Interviewer: A proline sits just beyond a helix in our target, 5-carboxymethyl-2-hydroxymuconate Delta-isomerase from Rickettsiales, and an antibody Fv is modelled against it.

The target sequence is: MPHAVIEYTTNVNYPTEFAKITQIVHNVMIQSKLFSVKDIKTRSHKIDDFLLGEKGRQGSFVHVTIYLLEGRTILQKQTLSETLLEALQAPLINVDQLTINIQEIVKDTYRKHVRS

The starting Fv is: VH: QVQLLESGGKLVKPGGSLRLSCAASGFTLSKYNMIWIRQAPGKGLEWISYIRADDGEKIYADSLMGRFTISRDNAKNSLYLQMNSLRTEDTAVYYCARGYALKYSSGGSFSAIDHWGQGTLVTVSS VL: DIVMTQSPLSLPVTPGEPASISCRSSQSLQNIFGIDFLEWYLQKPGQSPQLLIYLAEFRNSGVPDRFSGSGSGTDFTLKISRVEAEDAGVYYCMQVFQYPYTFGGGTKVEIK

A model of the two together, with the target as the first chain:
Amino acid sequence: MPHAVIEYTTNVNYPTEFAKITQIVHNVMIQSKLFSVKDIKTRSHKIDDFLLGEKGRQGSFVHVTIYLLEGRTILQKQTLSETLLEALQAPLINVDQLTINIQEIVKDTYRKHVRS
Amino acid sequence: QVQLLESGGKLVKPGGSLRLSCAASGFTLSKYNMIWIRQAPGKGLEWISYIRADDGEKIYADSLMGRFTISRDNAKNSLYLQMNSLRTEDTAVYYCARGYALKYSSGGSFSAIDHWGQGTLVTVSS
Amino acid sequence: DIVMTQSPLSLPVTPGEPASISCRSSQSLQNIFGIDFLEWYLQKPGQSPQLLIYLAEFRNSGVPDRFSGSGSGTDFTLKISRVEAEDAGVYYCMQVFQYPYTFGGGTKVEIK
């Protein structure tokens, strides 16, 4: 753990390749100092089938979910989500809604294997 | 429609003073970073000063040596540049410009100047 | 002050051909998140400048996709994949990393 997962709608002419957005999120996760860098896993998913409120398919959004192990303080999680929002506002200026969610994972049910 | 219209440029003698005005329409001026940029005849662009959205913090290029003052009047939706102790090297077209008001903690604000006025010519000559 | 150096100073281009403009800064423009605070502007003859690229590689709304920005840190490039007659003018890079903000010296693109 952690996993950063980005979902983005395809109806926006993003000003650059979305890979840069993924890299920015990855860098925010690193700079947070909340995680071992080698464990940070960041990915994005292109969403072709979506609706946003009354705008329907004319609306656009980017949603970021951070999965992390339980035990972080509310202040640590708030700081991480606020930093992600700040870092992404300008790159995603043409997106109607940008949302960040922090999701805790129960430690006792999480398993990891690292290939040597 | 977003518009910026500069006025007040004219011929002045060295050591003189001049106030430039910029009338904004189609947006609330205090919600954006407002910027002065100049261009000497046949030369490149020079950032001179800005006033930050909302709190109105003022920043100046060091080359001005305290001779210029930026200000805004929110009621008139207008930007101003007071220029004192004018020199021949201040001869330029002066542009009023609008920038997005985003801020990053590791540097200055996100500028992204999306609208420029037509410019007003200031000539400093004896 | 951060010094911005552009090259070439003048760039004659045949319509339909690619163009490439370089911009270098005297210090890194990149923050700790990997965001580069560099912008590209075009000033067409007799006109005010217009924004093309922000944050080094992000196209402004309405800018054709033949324009692309790249680079990081201290070295940046603006590319035009197929130059059109309307692309003639002077191109400027500008750093917005720290005050005072500074422009490059400009690159004049002429259509032959």

What surrounds that proline?

Designer: It is P91, in a largely nonpolar patch with I21, I24, A87, A90 and I93, bordered by charged residues such as K20 and E86. The antibody reaches it mainly through CDR-L1, CDR-L2 and CDR-H3. Antibody residues carry H: or L: and are numbered sequentially along each chain, while target residues have no prefix. Every structure and binding effect here is computed, not measured.

Interviewer: What does L:E57V do?

Designer: It is predicted to bind more tightly, and becomes the working design. The CDR-L2 glutamate touches T16 and forms a salt bridge with K20. Valine keeps only a contact with K20, but L:D36 takes over the salt bridge and H:S105 gains hydrogen bonds to E86. The benefit may come from that rearrangement.

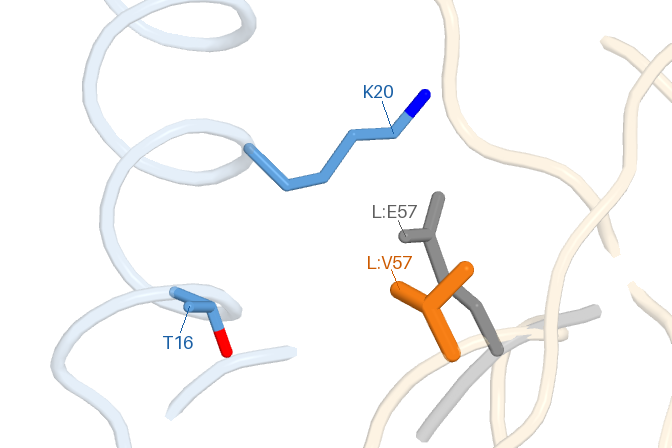
L:E57V beside T16 and K20, with the old side chain gray, the new one orange and target residues blue. Dashes in these pictures mark polar contacts in a single prediction; the text follows the consensus of the predictions, so the two can differ.

Interviewer: And L:F33T/L:R59H?

Designer: Predicted binding is weaker. In CDR-L1, L:F33 lies against V28, Q31 and T83. Threonine keeps V28 and the backbone hydrogen bond to N27 but loses the others. In CDR-L2, histidine replaces an arginine that only grazes N13 and N94, touching Y14 and hydrogen bonding to E17. Lost packing may outweigh those gains, though either mutation could be responsible.

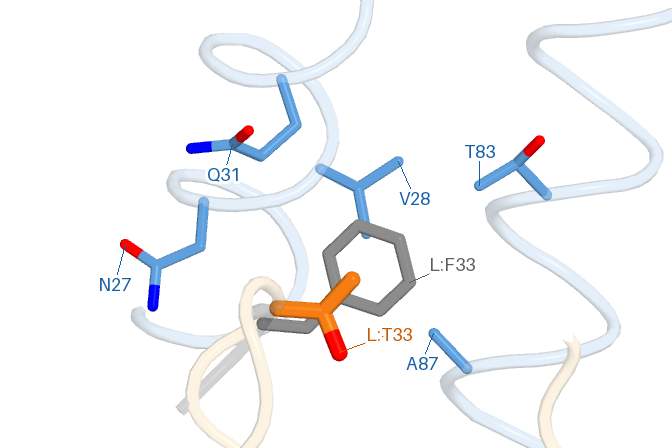
L:F33T with N27, V28, Q31, T83 and A87.

Interviewer: How about H:Y100H/H:S105R, in CDR-H3?

Designer: The prediction is essentially unchanged. Histidine only skims I93, where tyrosine rests against it. Arginine adds a salt bridge to E82 and keeps the backbone hydrogen bond to E86, but loses serine's other bond there. Gains and losses may cancel.

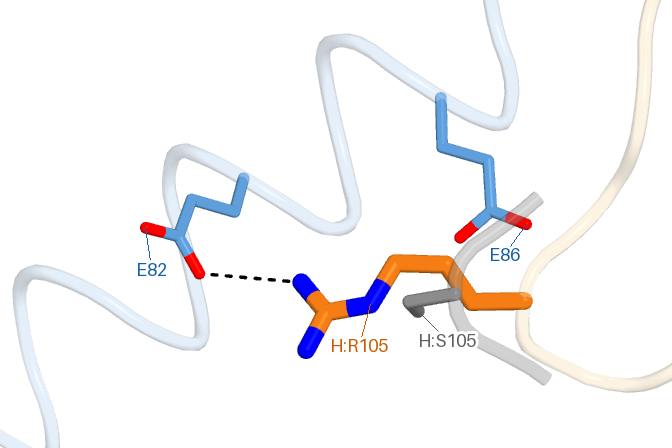
H:S105R with E82 and E86.

Interviewer: What about H:Y100H alone?

Designer: It is predicted to be harmless, without helping. Here histidine stays against I93, so a smaller ring seems able to do the tyrosine's job.

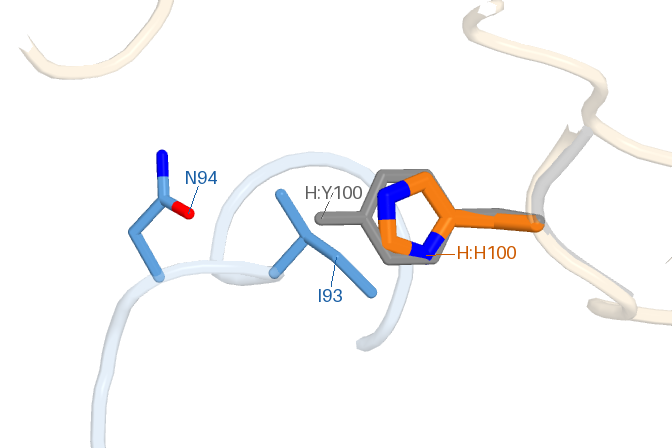
H:Y100H with I93 and N94.

Interviewer: What happens with H:Y104W?

Designer: It comes out level in the prediction. This CDR-H3 tyrosine leans on E86, whereas tryptophan lies over A87 and A90. It apparently trades one resting place for another, and the working design keeps tyrosine.

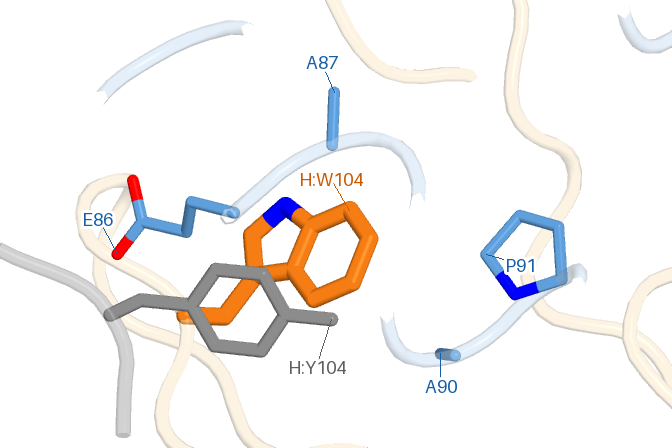
H:Y104W with E86, A87, A90 and P91.

Interviewer: And L:F33V/L:R59K?

Designer: Predicted binding stays about the same. Valine, like threonine, keeps N27 and V28 while losing Q31 and T83. Lysine forms a salt bridge with E17, and H:Y104 gains a hydrogen bond to the A90 backbone. These may compensate, or valine may suit the nonpolar V28 better than threonine does.

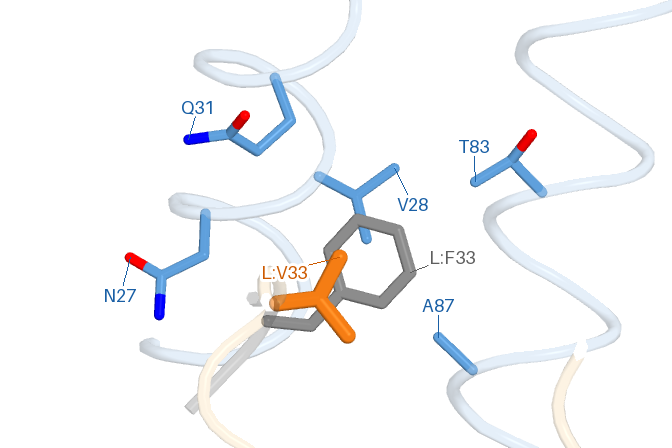
L:F33V with N27, V28, Q31, T83 and A87.

Interviewer: How does H:Y100T/L:I35L fare?

Designer: It comes out behind in the prediction. Threonine has no lasting hold on I93. In CDR-L1, leucine keeps isoleucine's contact with I24 but shifts from A87 to P91, and both L:I32 and L:F33 lose Q31. Either the uncovered I93 or the disturbed loop could account for it.

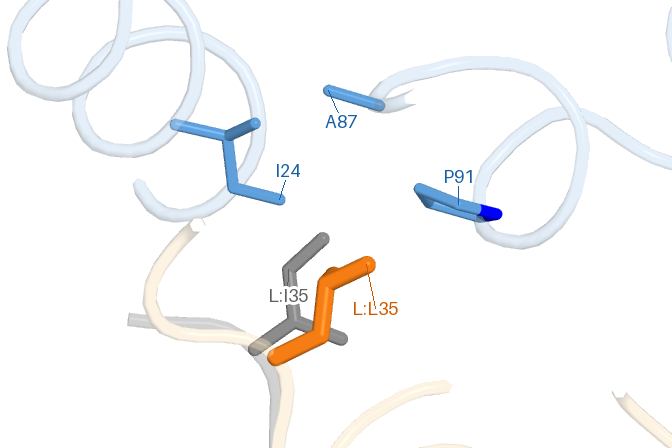
L:I35L with I24, A87 and P91.

Interviewer: What does L:F33W give?

Designer: No real change in predicted binding. Tryptophan keeps the phenylalanine's contacts and also reaches A87. There seems to be room for a larger ring, but no reward for it.

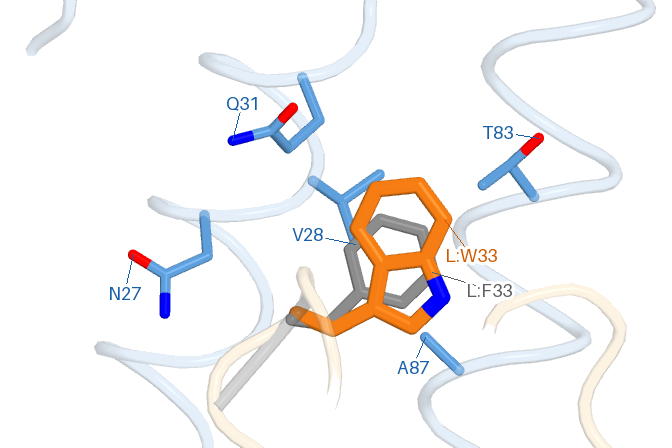
L:F33W with N27, V28, Q31, T83 and A87.

Interviewer: And L:F33D/L:R59S?

Designer: That mutant is predicted to bind worse. Aspartate retains only the backbone bond to N27. Serine makes a backbone hydrogen bond to Y14, which L:Y54 and L:F58 now also reach. Mutants with a polar residue at L:33 fall behind while those with a hydrophobic one hold level, suggesting a preference, although the accompanying L:59 mutations blur it.

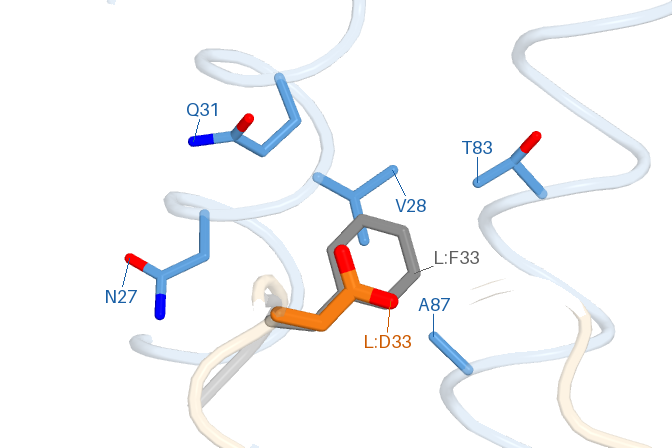
L:F33D with N27, V28, Q31, T83 and A87.

Interviewer: What about L:S61R?

Designer: It is predicted to be harmless, with no gain. Serine and arginine both merely brush N94, although L:V57 picks up a contact with E17. This CDR-L2 position is probably too peripheral to matter much.

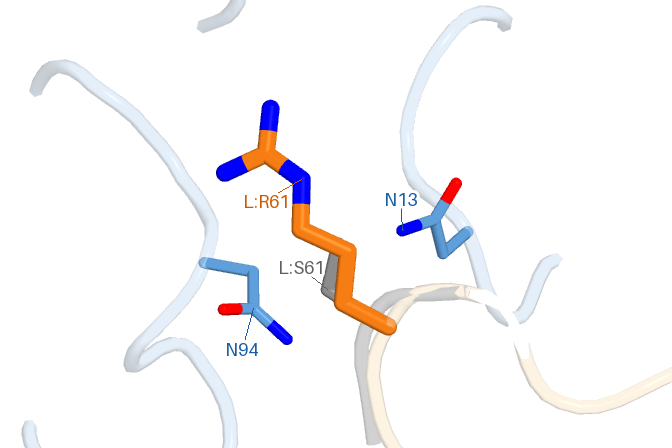
L:S61R with N13 and N94.

Interviewer: And H:Y100L/L:I35H?

Designer: Predicted binding is much weaker. Leucine still covers I93. Histidine keeps I24 and A87, adds P91 and hydrogen bonds to the A87 backbone. Around it, L:I32 swaps packing for a backbone bond to Q31, L:F33 reaches E86, and H:S105 loses its bonds to E86. A polar ring may be costly to bury in this greasy spot, but neither mutation appears alone.

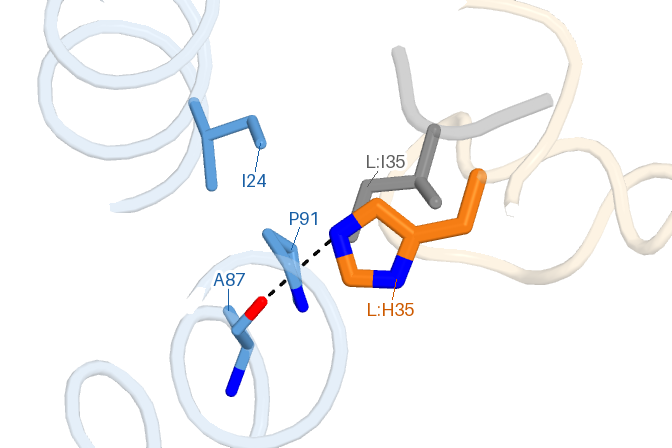
L:I35H with I24, A87 and P91.

Interviewer: What does H:F110R do?

Designer: It is predicted to be harmful. The CDR-H3 phenylalanine covers A90, while arginine finds no stable partner. H:L102 also loses Q89, and H:S105 loses a hydrogen bond to E86. Alanine offers a charge nothing, and the ring may also help hold the loop in shape.

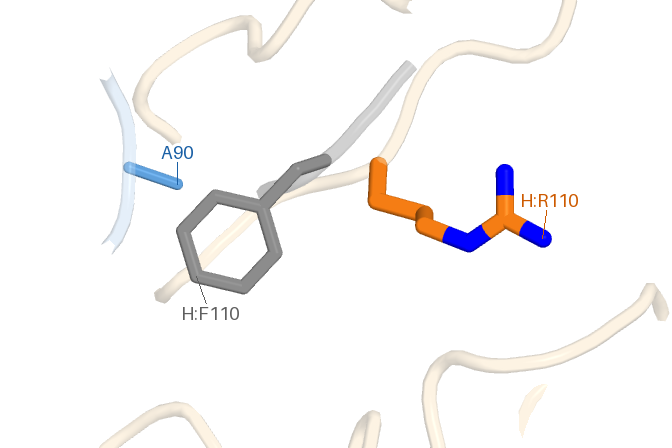
H:F110R with A90.

Interviewer: How about L:F58Y/L:R59K?

Designer: This mutant is predicted to bind more weakly. In CDR-L2, L:F58 nestles among E17, K20, I21 and P91. Tyrosine keeps I21 and P91 and gains P15, but loses E17 and K20. Lysine, like the arginine, only grazes N13 and N94. The added hydroxyl may displace the ring, though the lysine could contribute.

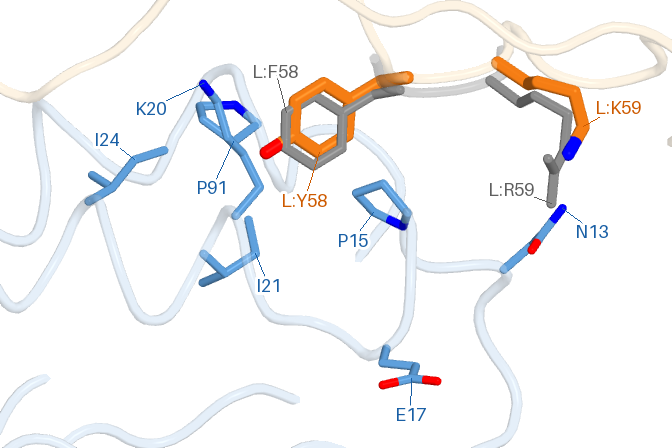
L:F58Y/L:R59K with N13, P15, E17, K20, I21, I24 and P91.

Interviewer: And L:R59F?

Designer: The prediction hardly moves. Phenylalanine stays at the fringe near N13 and N94, just as arginine does, so the positive charge appears dispensable here.

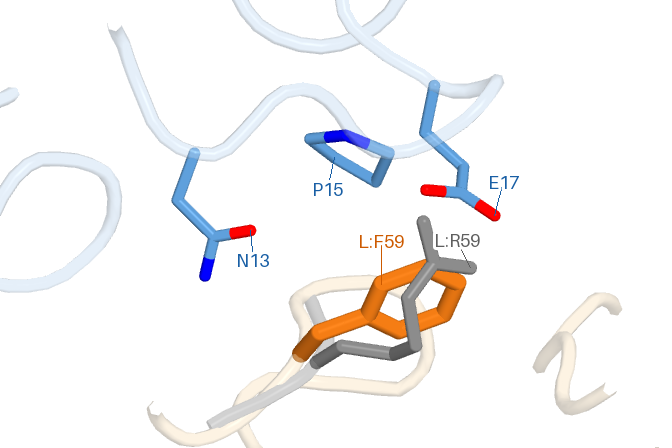
L:R59F with N13, P15 and E17.

Interviewer: What happens with L:Y54Q/L:F58T?

Designer: It comes out far behind in the prediction. The framework residue L:Y54 lies against P91 and I93 and hydrogen bonds to the P91 backbone, while L:F58 also touches the proline. With both rings gone, the antibody cannot be placed reliably, so there are no new contacts to interpret or to divide the blame.

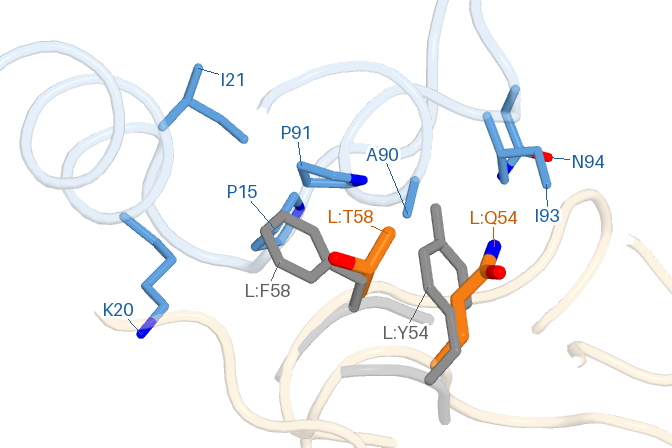
L:Y54Q/L:F58T with P15, K20, I21, A90, P91, I93 and N94.

Interviewer: And L:F58D?

Designer: It is predicted to bind far worse, and again the binding arrangement is uncertain. This single mutation isolates L:58. Aspartate probably cannot replace the ring's nonpolar contact with I21 and P91, and it would put a negative charge near E17.

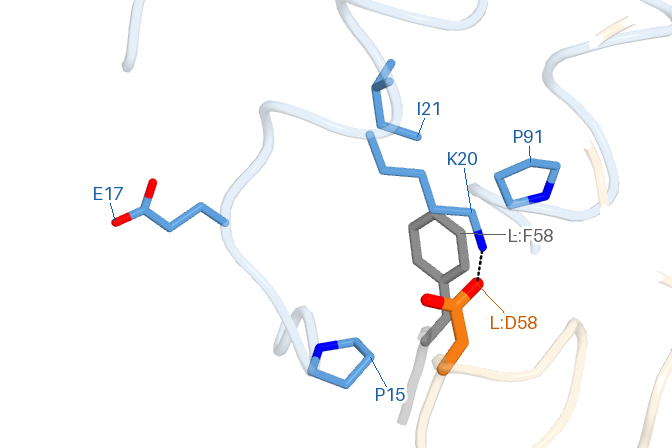
L:F58D with P15, E17, K20, I21 and P91.

Interviewer: What about H:Y104W/L:V96D?

Designer: Predicted binding is stronger, and both mutations enter the working design. Tryptophan now keeps the tyrosine's contact with E86 and adds A87. In CDR-L3, neither valine nor aspartate steadily touches the target. Since H:Y104W alone comes out level, the aspartate may act indirectly, on its own or with the tryptophan, but the contacts do not explain how.

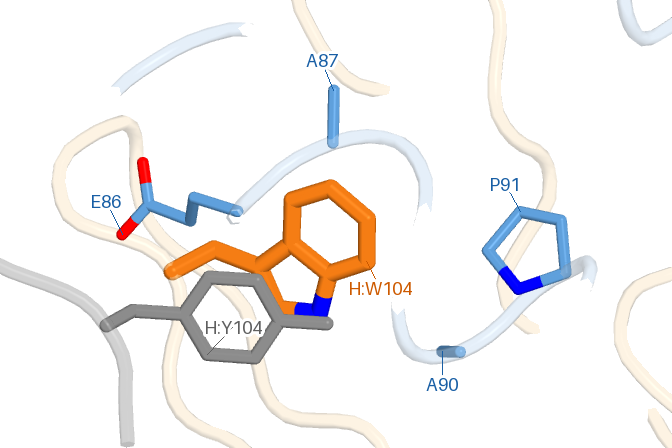
H:Y104W with E86, A87, A90 and P91.

Interviewer: Which design is best overall?

Designer: The one carrying L:E57V/H:Y104W/L:V96D. It is predicted to bind far better than the start, with a confidently modelled interface.

Its sequence is: VH: QVQLLESGGKLVKPGGSLRLSCAASGFTLSKYNMIWIRQAPGKGLEWISYIRADDGEKIYADSLMGRFTISRDNAKNSLYLQMNSLRTEDTAVYYCARGYALKWSSGGSFSAIDHWGQGTLVTVSS VL: DIVMTQSPLSLPVTPGEPASISCRSSQSLQNIFGIDFLEWYLQKPGQSPQLLIYLAVFRNSGVPDRFSGSGSGTDFTLKISRVEAEDAGVYYCMQDFQYPYTFGGGTKVEIK

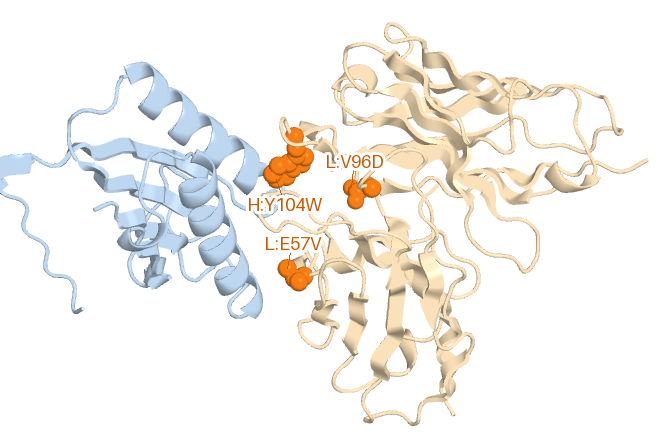
The final complex, with the target pale blue, the binder pale orange and side chains that differ from the start as orange spheres.

Interviewer: So what does this target want from a binder?

Designer: The predictions favor hydrophobic cover over its nonpolar patch. The clearest case is phenylalanine at L:58 against I21 and P91, followed by phenylalanine at H:110 over A90. With less certainty, since the evidence comes from paired mutations, they favor tyrosine at L:54 beside P91 and isoleucine at L:35 against I24 and A87. L:33 accepts hydrophobic side chains of different sizes against V28, and H:100 accepts tyrosine or histidine against I93.

Around the edge, the best design has valine at L:57, L:D36 paired with K20, and H:S105 hydrogen bonded to E86. It also has tryptophan at H:104, favored only in company with L:V96D. L:59 and L:61 look tolerant.

The predictions argue against charges at L:58 or H:110 and, more tentatively, polar residues at L:33 or L:35. An extra hydrogen bond or salt bridge at the rim is no assurance of stronger predicted binding, especially when packing is lost along the way.